# Redesigning a minibinder against a MoaD/ThiS family protein

This site on a MoaD/ThiS family protein from Bacillota mixes greasy side chains with a lysine and glycine-rich loops. A binder has to cover the nonpolar surface without stranding polar groups that would otherwise pair with water. Every structure and binding effect here is inferred by computation rather than observed.

Target: MQVIAYPPFDALLGAREITLPLQDITLWELLQALAREHPDFARELPREAGDEALRSRLLPLGAGHVYSVRDVLPAGGTVKLFPPVAGG

Starting 91-residue minibinder: SVEATRRFAEYVEKNVPPDKESLIFTLLALRSSVKSPRIKRKIQKLIDKAMRGEVSEKEFKRRVRRIRKLVLKYERIPKDIVDRFINVLLQ

Here is the predicted structure of the unmutated complex.
Amino acid sequence: MQVIAYPPFDALLGAREITLPLQDITLWELLQALAREHPDFARELPREAGDEALRSRLLPLGAGHVYSVRDVLPAGGTVKLFPPVAGG
Amino acid sequence: SVEATRRFAEYVEKNVPPDKESLIFTLLALRSSVKSPRIKRKIQKLIDKAMRGEVSEKEFKRRVRRIRKLVLKYERIPKDIVDRFINVLLQ
Repeated sequence: MQVIAYPPFDALLGAREITLPLQDITLWELLQALAREHPDFARELPREAGDEALRSRLLPLGAGHVYSVRDVLPAGGTVKLFPPVAGG
Repeated sequence: SVEATRRFAEYVEKNVPPDKESLIFTLLALRSSVKSPRIKRKIQKLIDKAMRGEVSEKEFKRRVRRIRKLVLKYERIPKDIVDRFINVLLQ
């Protein structure tokens, strides 16, 4: 899997682009894998896997759509992390 | 607020390359910046079409230009700010 982190997530992850040797995982599992290695990033995630809670903190896009926490990610795919656009 | 809208426009202009996910993010940011439910729905319809692959590049740009006209006519967002979003979408 590849992750492209847009500000402020590039700073929280210490890199704009991250490659993870993961497949057959959900979006939430990818985010948990990142959180385990990056405490500052972990603090930006909700405690539970919920789309509404996540999208108030981070918008996960890839393959031309907005991912749900339960979506299984395409093998060899890219997830792009954008900031939230609004509360409300 | 006009300040929050300007920040989104600057963010998109500076940080986001011209790809499909970036266009979807830009439309979401524009949608959050407008107040009219009708304009929000038009933006959302375009987002949905783009996500489903149901819109060509030319049709996408034509719909963006229609959205620009509606935003400039009915929203209280300065033209320079609106055009920052639109220019990203029309690249």

Each candidate applies its swaps to the running best, initially the starting design. Residues belong to the binder unless marked as the target's.

## F8R + F25Y + K45E

F8, on helix 1, rests against target V85. F25, on helix 2, covers target L59, F82, P83 and V85, while K45 on helix 3 has no lasting contact.

My guess from the prediction is that these swaps strengthen binding, and the candidate becomes the running best. R8 hydrogen-bonds to the backbone of target V85 and G87. Y25 keeps the ring's packing and adds a bond to the target's P83 backbone, while E45 stays unengaged. Pairing with exposed backbone probably helps, though no swap is tested alone.

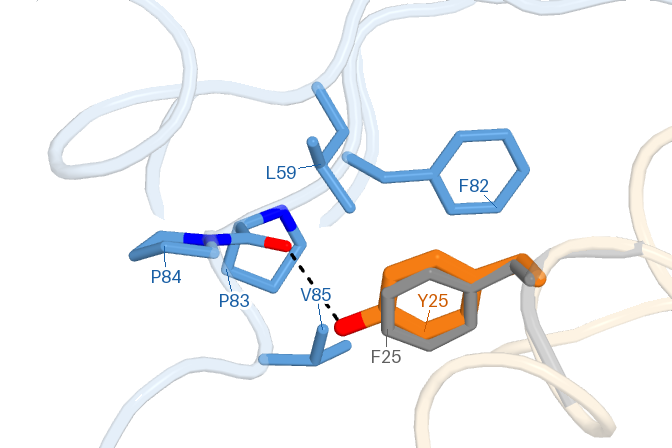
F25Y beside target L59, F82, P83 and V85, with the old side chain gray, the new one orange and target residues blue. The close-ups each come from a single predicted structure, whose polar contacts are dashed; the discussion ignores those that don't recur across predictions.

## I24V + L28I

On helix 2, I24 touches target L61 and G64, and L28 touches target V85.

Relative to the running best, the pair makes a much poorer predicted binder. V24 no longer reaches target G64. I28 still meets target V85, but E21 and S32 each lose a bond to the target's backbone. Even conservative changes in length and branching may shift how this helix sits.

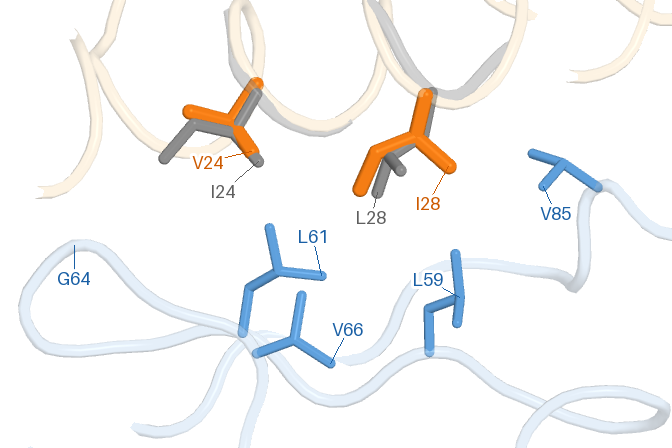
L28I and I24V with target L61, G64 and V85.

## A4I + E21Q + L28R

A4 grazes target G88, and L28 meets target V85. E21, on helix 2, forms a salt bridge with target K80 and bonds to the backbone of target A63 and G64.

In this variant, the modelled hold on the target is far weaker, and no reliable complex emerges. Removing the charge opposite the lysine and placing one beside a valine are both plausible causes.

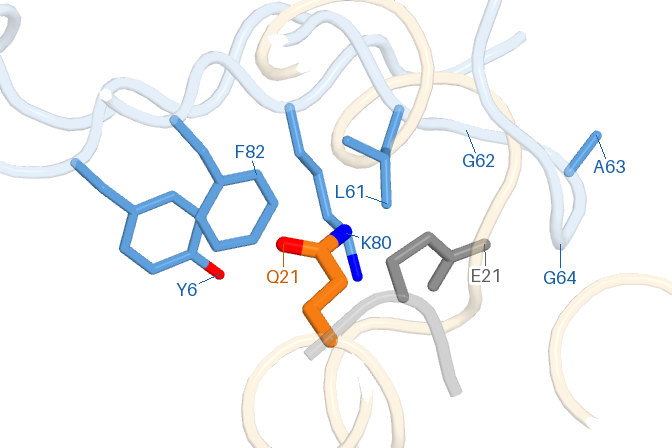
E21Q, overlaid on the earlier pose, near target A63, G64 and K80.

## Y11H + D19E + Y25W

Y11, on helix 1, lies against target P7 and P83 and bonds to the former's backbone. Loop residue D19 pairs with target K80, and Y25 covers the nonpolar patch around target F82.

I expect these swaps to weaken binding greatly. The binder finds no dependable placement, so contacts cannot show whether the altered rings or the longer acid are responsible.

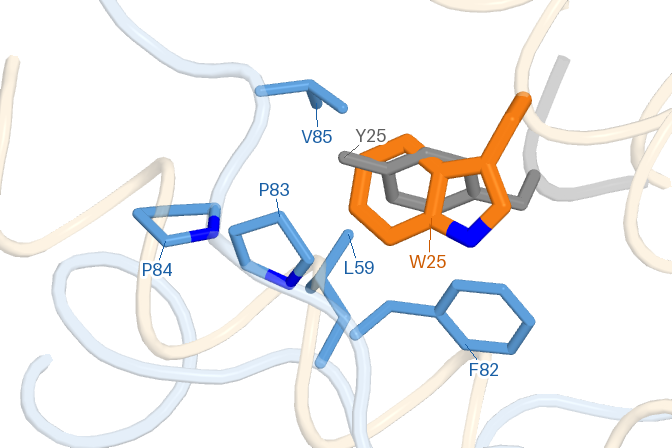
Y25W, overlaid on the earlier pose, near target L59, F82, P83 and V85.

## P17I + E21H + L28W

P17, in a loop, rests on target Y6. E21 pairs with target K80, and L28 touches target V85.

Against the running best, this is a far poorer binder in the model. I17 leaves target Y6, H21 lacks the salt bridge, and W28 moves onto target L61 and V66. R8 also loses both backbone bonds, suggesting that the disturbance spreads across the interface.

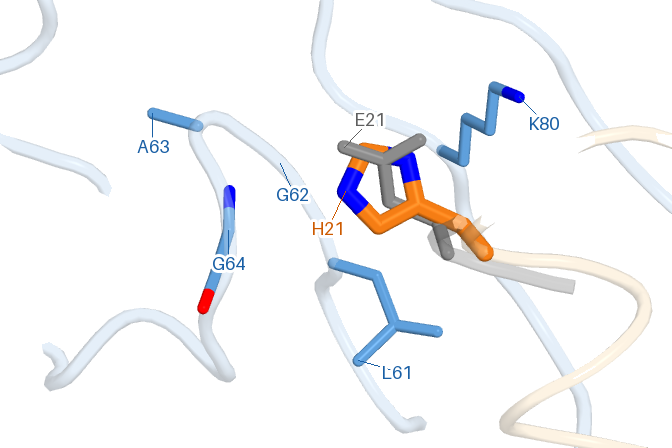
E21H with target L61, G62, G64 and K80.

## Y11F + N15Y + D19V

Y11 and N15 both contact target P7 from helix 1, and D19 forms a salt bridge with target K80.

The variant's predicted grip is much weaker, with no trustworthy bound arrangement. It gives up a hydroxyl and a charge while adding bulk, and their effects cannot be separated here.

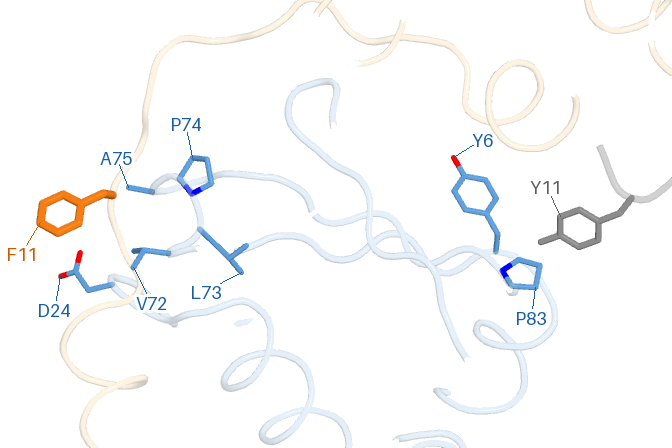
Y11F, overlaid on the earlier pose, with target residues including Y6 and P83.

## A4D + Y11K + K20R

A4 brushes target G88, Y11 lies on target P7 and P83, and K20 on helix 2 touches target G64.

My guess is that this trio sharply weakens binding, as computed. D4 and R20 keep their predecessors' contacts. K11 retains target P83 but trades target P7 for a backbone bond to target G88, and N15 also leaves that proline. A flexible lysine probably covers two prolines less well than a ring does.

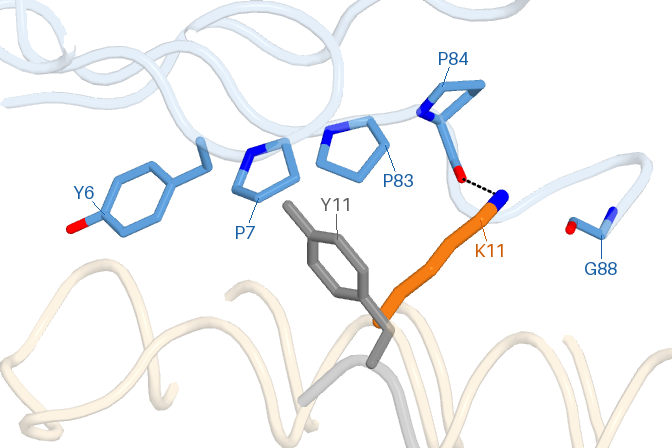
Y11K with target P7, P83 and G88.

## Y11R + P17F + Y25F

Y11 and Y25 bond to the backbone of target P7 and P83, respectively, and P17 touches target Y6.

Relative to the running best, predicted binding is far poorer. R11 leaves target P7 and bonds to the target's P84 backbone, while F17 contacts target Y6 and R16. F25 keeps its packing but has no hydroxyl for bonding. The new contacts apparently cannot make up for what is lost.

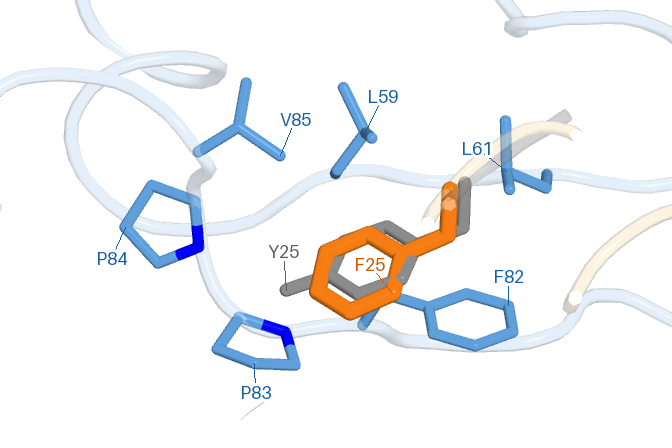
Y25F with target L59, F82, P83 and V85.

## L23K + R84K

Neither L23 on helix 2 nor R84 on helix 5 makes lasting contact with the target.

In this variant, the computed hold is stronger, and it becomes the running best. Neither lysine engages the target, though S22 gains a hydrogen bond to target K80 and K20 leaves target G64. The effect may be indirect, as the contacts explain little.

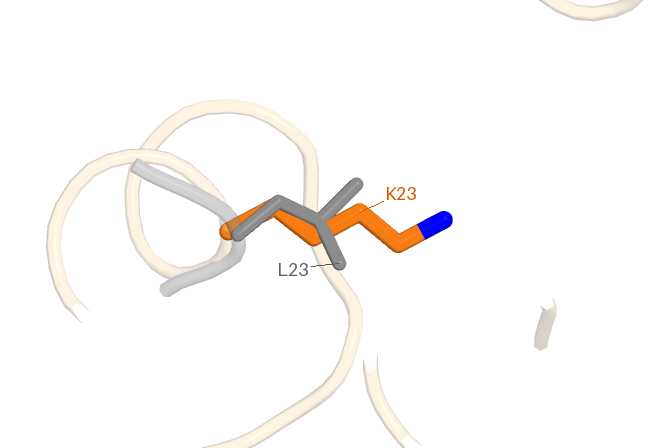
L23K, with no target residue near enough to draw.

## Y11V + S22E + M51Y

Y11 spans target P7 and P83, and S22 on helix 2 bonds to target K80. M51, on helix 3, touches target G64 and H65.

I expect these swaps to weaken binding considerably. V11 only skims target P83, E22 switches to target Y6 and F82, and Y51 keeps methionine's contacts. Valine seems too short to replace the ring, although the other swaps may contribute.

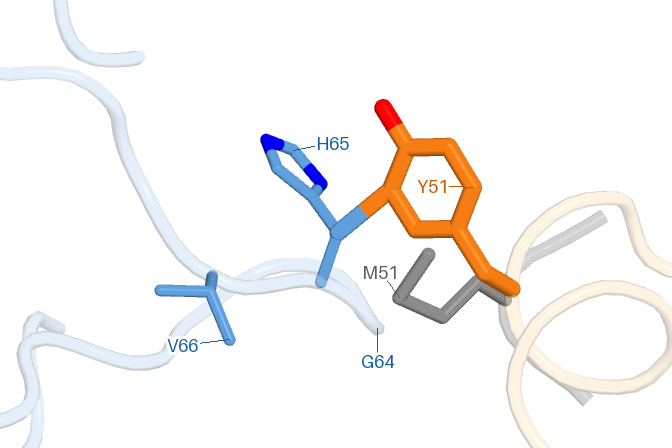
M51Y with target G64, H65 and V66.

## R8V + Y25W + S32I

R8 bonds to the backbone of target V85 and G87. S32, on helix 2, also bonds to target V85, and Y25 packs beside it.

Compared with the running best, this is a much poorer predicted binder. W25 preserves tyrosine's contacts, but V8 disengages and I32 offers only packing on target V85, A86 and G87. The target's tail probably needs polar partners for its backbone.

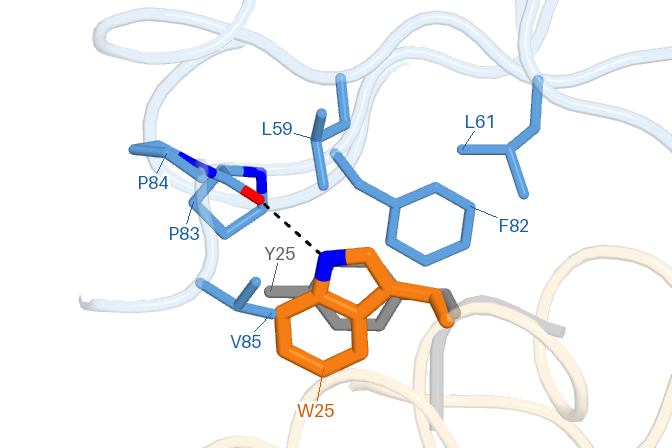
Y25W with target L59, F82, P83 and V85.

## Y25H + L28H

Y25 covers target L59, F82, P83 and V85, with L28 also on that valine.

With both histidines, the modelled hold is far weaker. H28 still touches target V85, but H25 loses target L59 and P83, including the backbone bond. These compact, polar rings likely make a poor cover for a greasy patch.

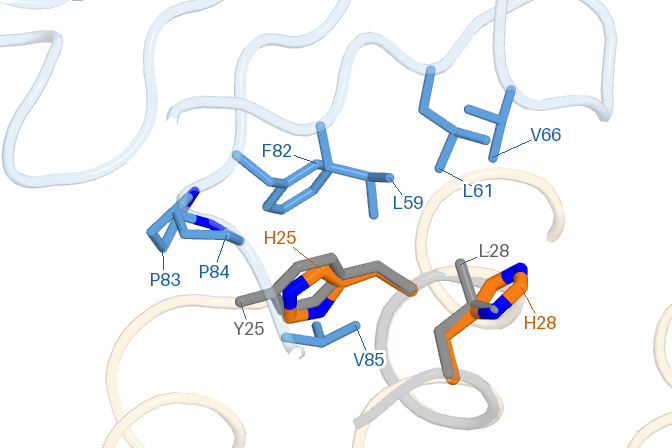
Y25H and L28H with target L59, F82, P83 and V85.

## S1Y + L28R

S1 makes a backbone-to-backbone hydrogen bond with target G88, and L28 rests on target V85.

My guess from the model is that the pair greatly weakens binding. Y1 disengages, R28 only grazes target L59, V66 and V85, and R8 and S32 each lose a backbone bond. A charge probably fits poorly among these nonpolar neighbors.

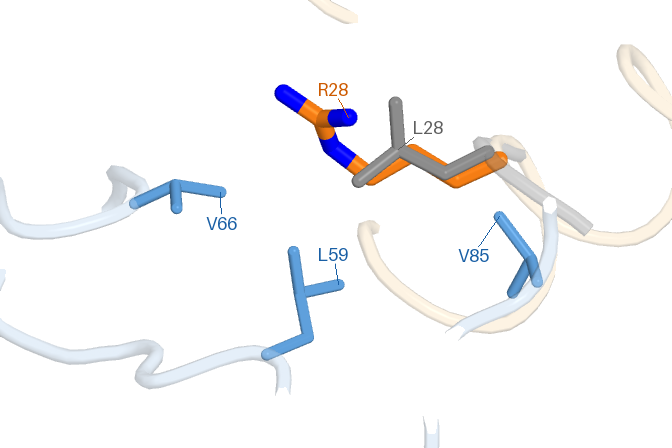
L28R with target L59, V66 and V85.

## R8W + Y25M + M51N

R8 and Y25 bond to the backbone of the target's tail, while M51 touches target G64 and H65.

Relative to the running best, the predicted result is a far poorer binder. W8 packs on target P83, P84 and V85 without hydrogen bonds, and M25 loses target V85 and the P83 bond. N51 gains a bond to the target's V66 backbone, apparently too little to compensate.

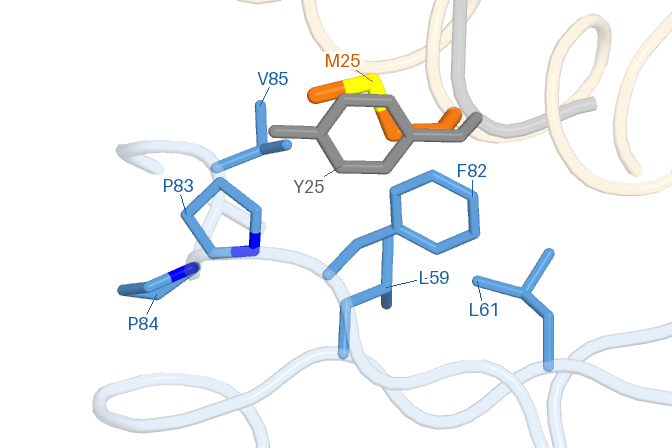
Y25M with target L59, F82, P83 and V85.

## A4G + Y11F + E21D

A4 skims target G87 and G88, and Y11 packs on and bonds to target P7. E21 engages target A63, G64 and K80.

In this variant, the predicted hold is about the same, so the running best stays. G4 still brushes target G88, F11 covers both target prolines, and D21 keeps the salt bridge and backbone bonds. The ring at 11 and the carboxylate at 21 seem to matter more than the hydroxyl or the acid's length. This also points to N15Y or D19V in the earlier Y11F candidate's decline.

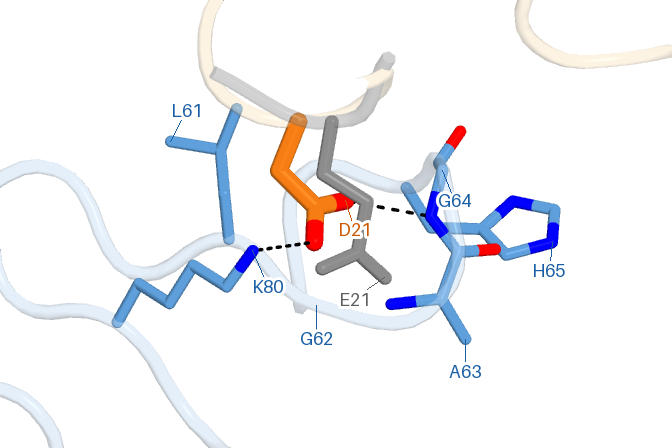
E21D with target G62, A63, G64 and K80.

## S22G + D48N + M51Q

S22 bonds to target K80, D48 on helix 3 has no lasting contact, and M51 touches target G64 and H65.

I expect these swaps to strengthen binding, and they enter the running best. G22 merely brushes target F82, and N48 stays unengaged. Q51 keeps target H65 and bonds to the target's V66 backbone, while K20 returns to target G64. The amide's bond may help, but it is not isolated, and N51 made it in a weaker candidate.

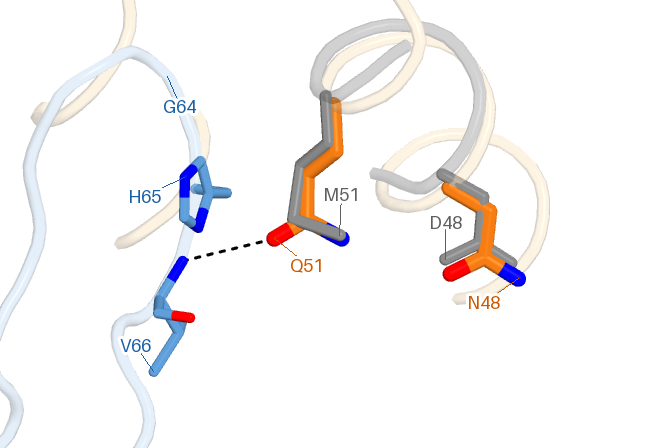
M51Q and D48N with target G64, H65 and V66.

## N15M + E21W + Y25M

N15 touches target P7, E21 pairs with target K80, and Y25 covers the patch around target F82.

Against the running best, this is a much poorer binder in the prediction, with no credible docking position. Losing the carboxylate and the aromatic ring together plausibly removes two central anchors.

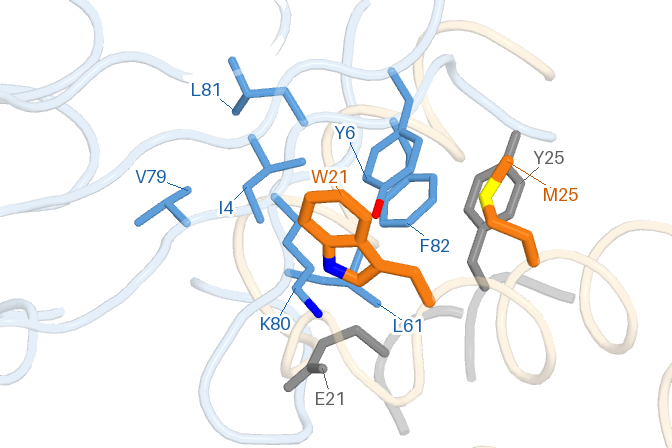
E21W and Y25M, overlaid on the earlier pose, near target L61, K80 and F82.

## E13A + Y25F + Q51M

E13, on helix 1, has no lasting contact. Y25 and Q51 bond to the backbone of target P83 and V66, respectively.

The variant's computed hold is far weaker, and the binder docks differently. A13 now meets target G64, F25 lies on target L59, L61 and F82, and M51 disengages. The two lost bonds may have helped fix the orientation.

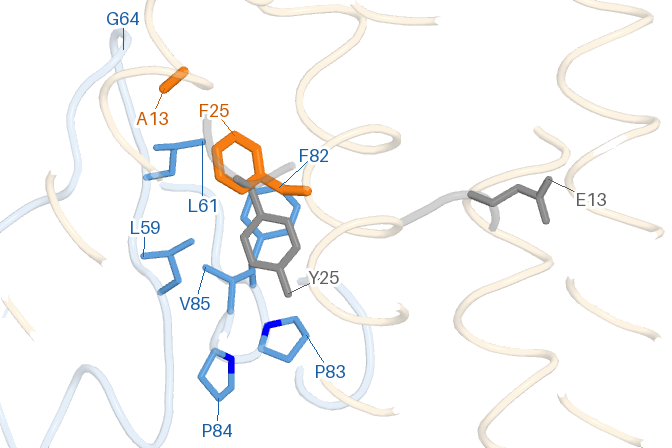
Y25F and E13A with target L59, L61, G64 and F82.

## V16A + D19T + Q51M

Loop residues V16 and D19 contact target F82 and K80, respectively. Q51 touches target H65 and bonds to the target's V66 backbone.

My guess is that this set weakens modelled binding. A16 loses contact, T19 only grazes target K80, and M51 keeps target H65 without the bond. P17 picks up target F82, but probably cannot offset three diminished interactions.

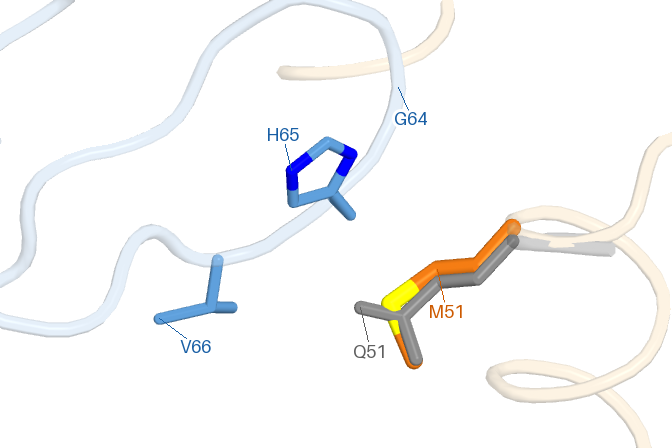
Q51M with target G64, H65 and V66.

## What this target wants from a binder

The overall best carries F8R + S22G + L23K + F25Y + K45E + D48N + M51Q + R84K. It is predicted to bind far better than the start, with a confidently modelled interface.

Final design: SVEATRRRAEYVEKNVPPDKEGKIYTLLALRSSVKSPRIKRKIQELINKAQRGEVSEKEFKRRVRRIRKLVLKYERIPKDIVDKFINVLLQ

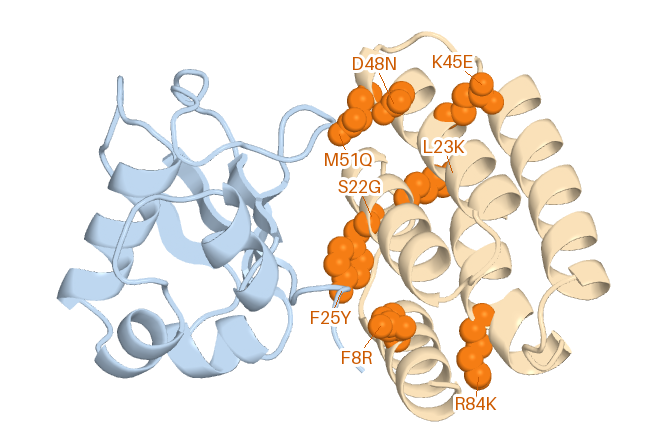
The final complex, with the target pale blue, the binder pale orange and side chains changed from the start as orange spheres.

Because the swaps came in groups, preferences at single positions are inferences. The predictions favor a nonpolar center, with Y25 over target L59, F82, P83 and V85, flanked by I24 and L28. They also favor a six-membered aromatic ring at 11, tyrosine or phenylalanine, across target P7 and P83.

Around that center, they favor acids at 19 and 21 facing target K80, with either glutamate or aspartate at 21. They also favor partners for exposed backbone: R8 for target V85 and G87, the Y25 hydroxyl for target P83, and Q51 for target V66.

On these predictions, avoid removing those acids, replacing the ring at 11 with a small or charged group, altering the shape or polarity of 24 and 28, or trading the hydrogen bonds at 8 and 25 for packing alone.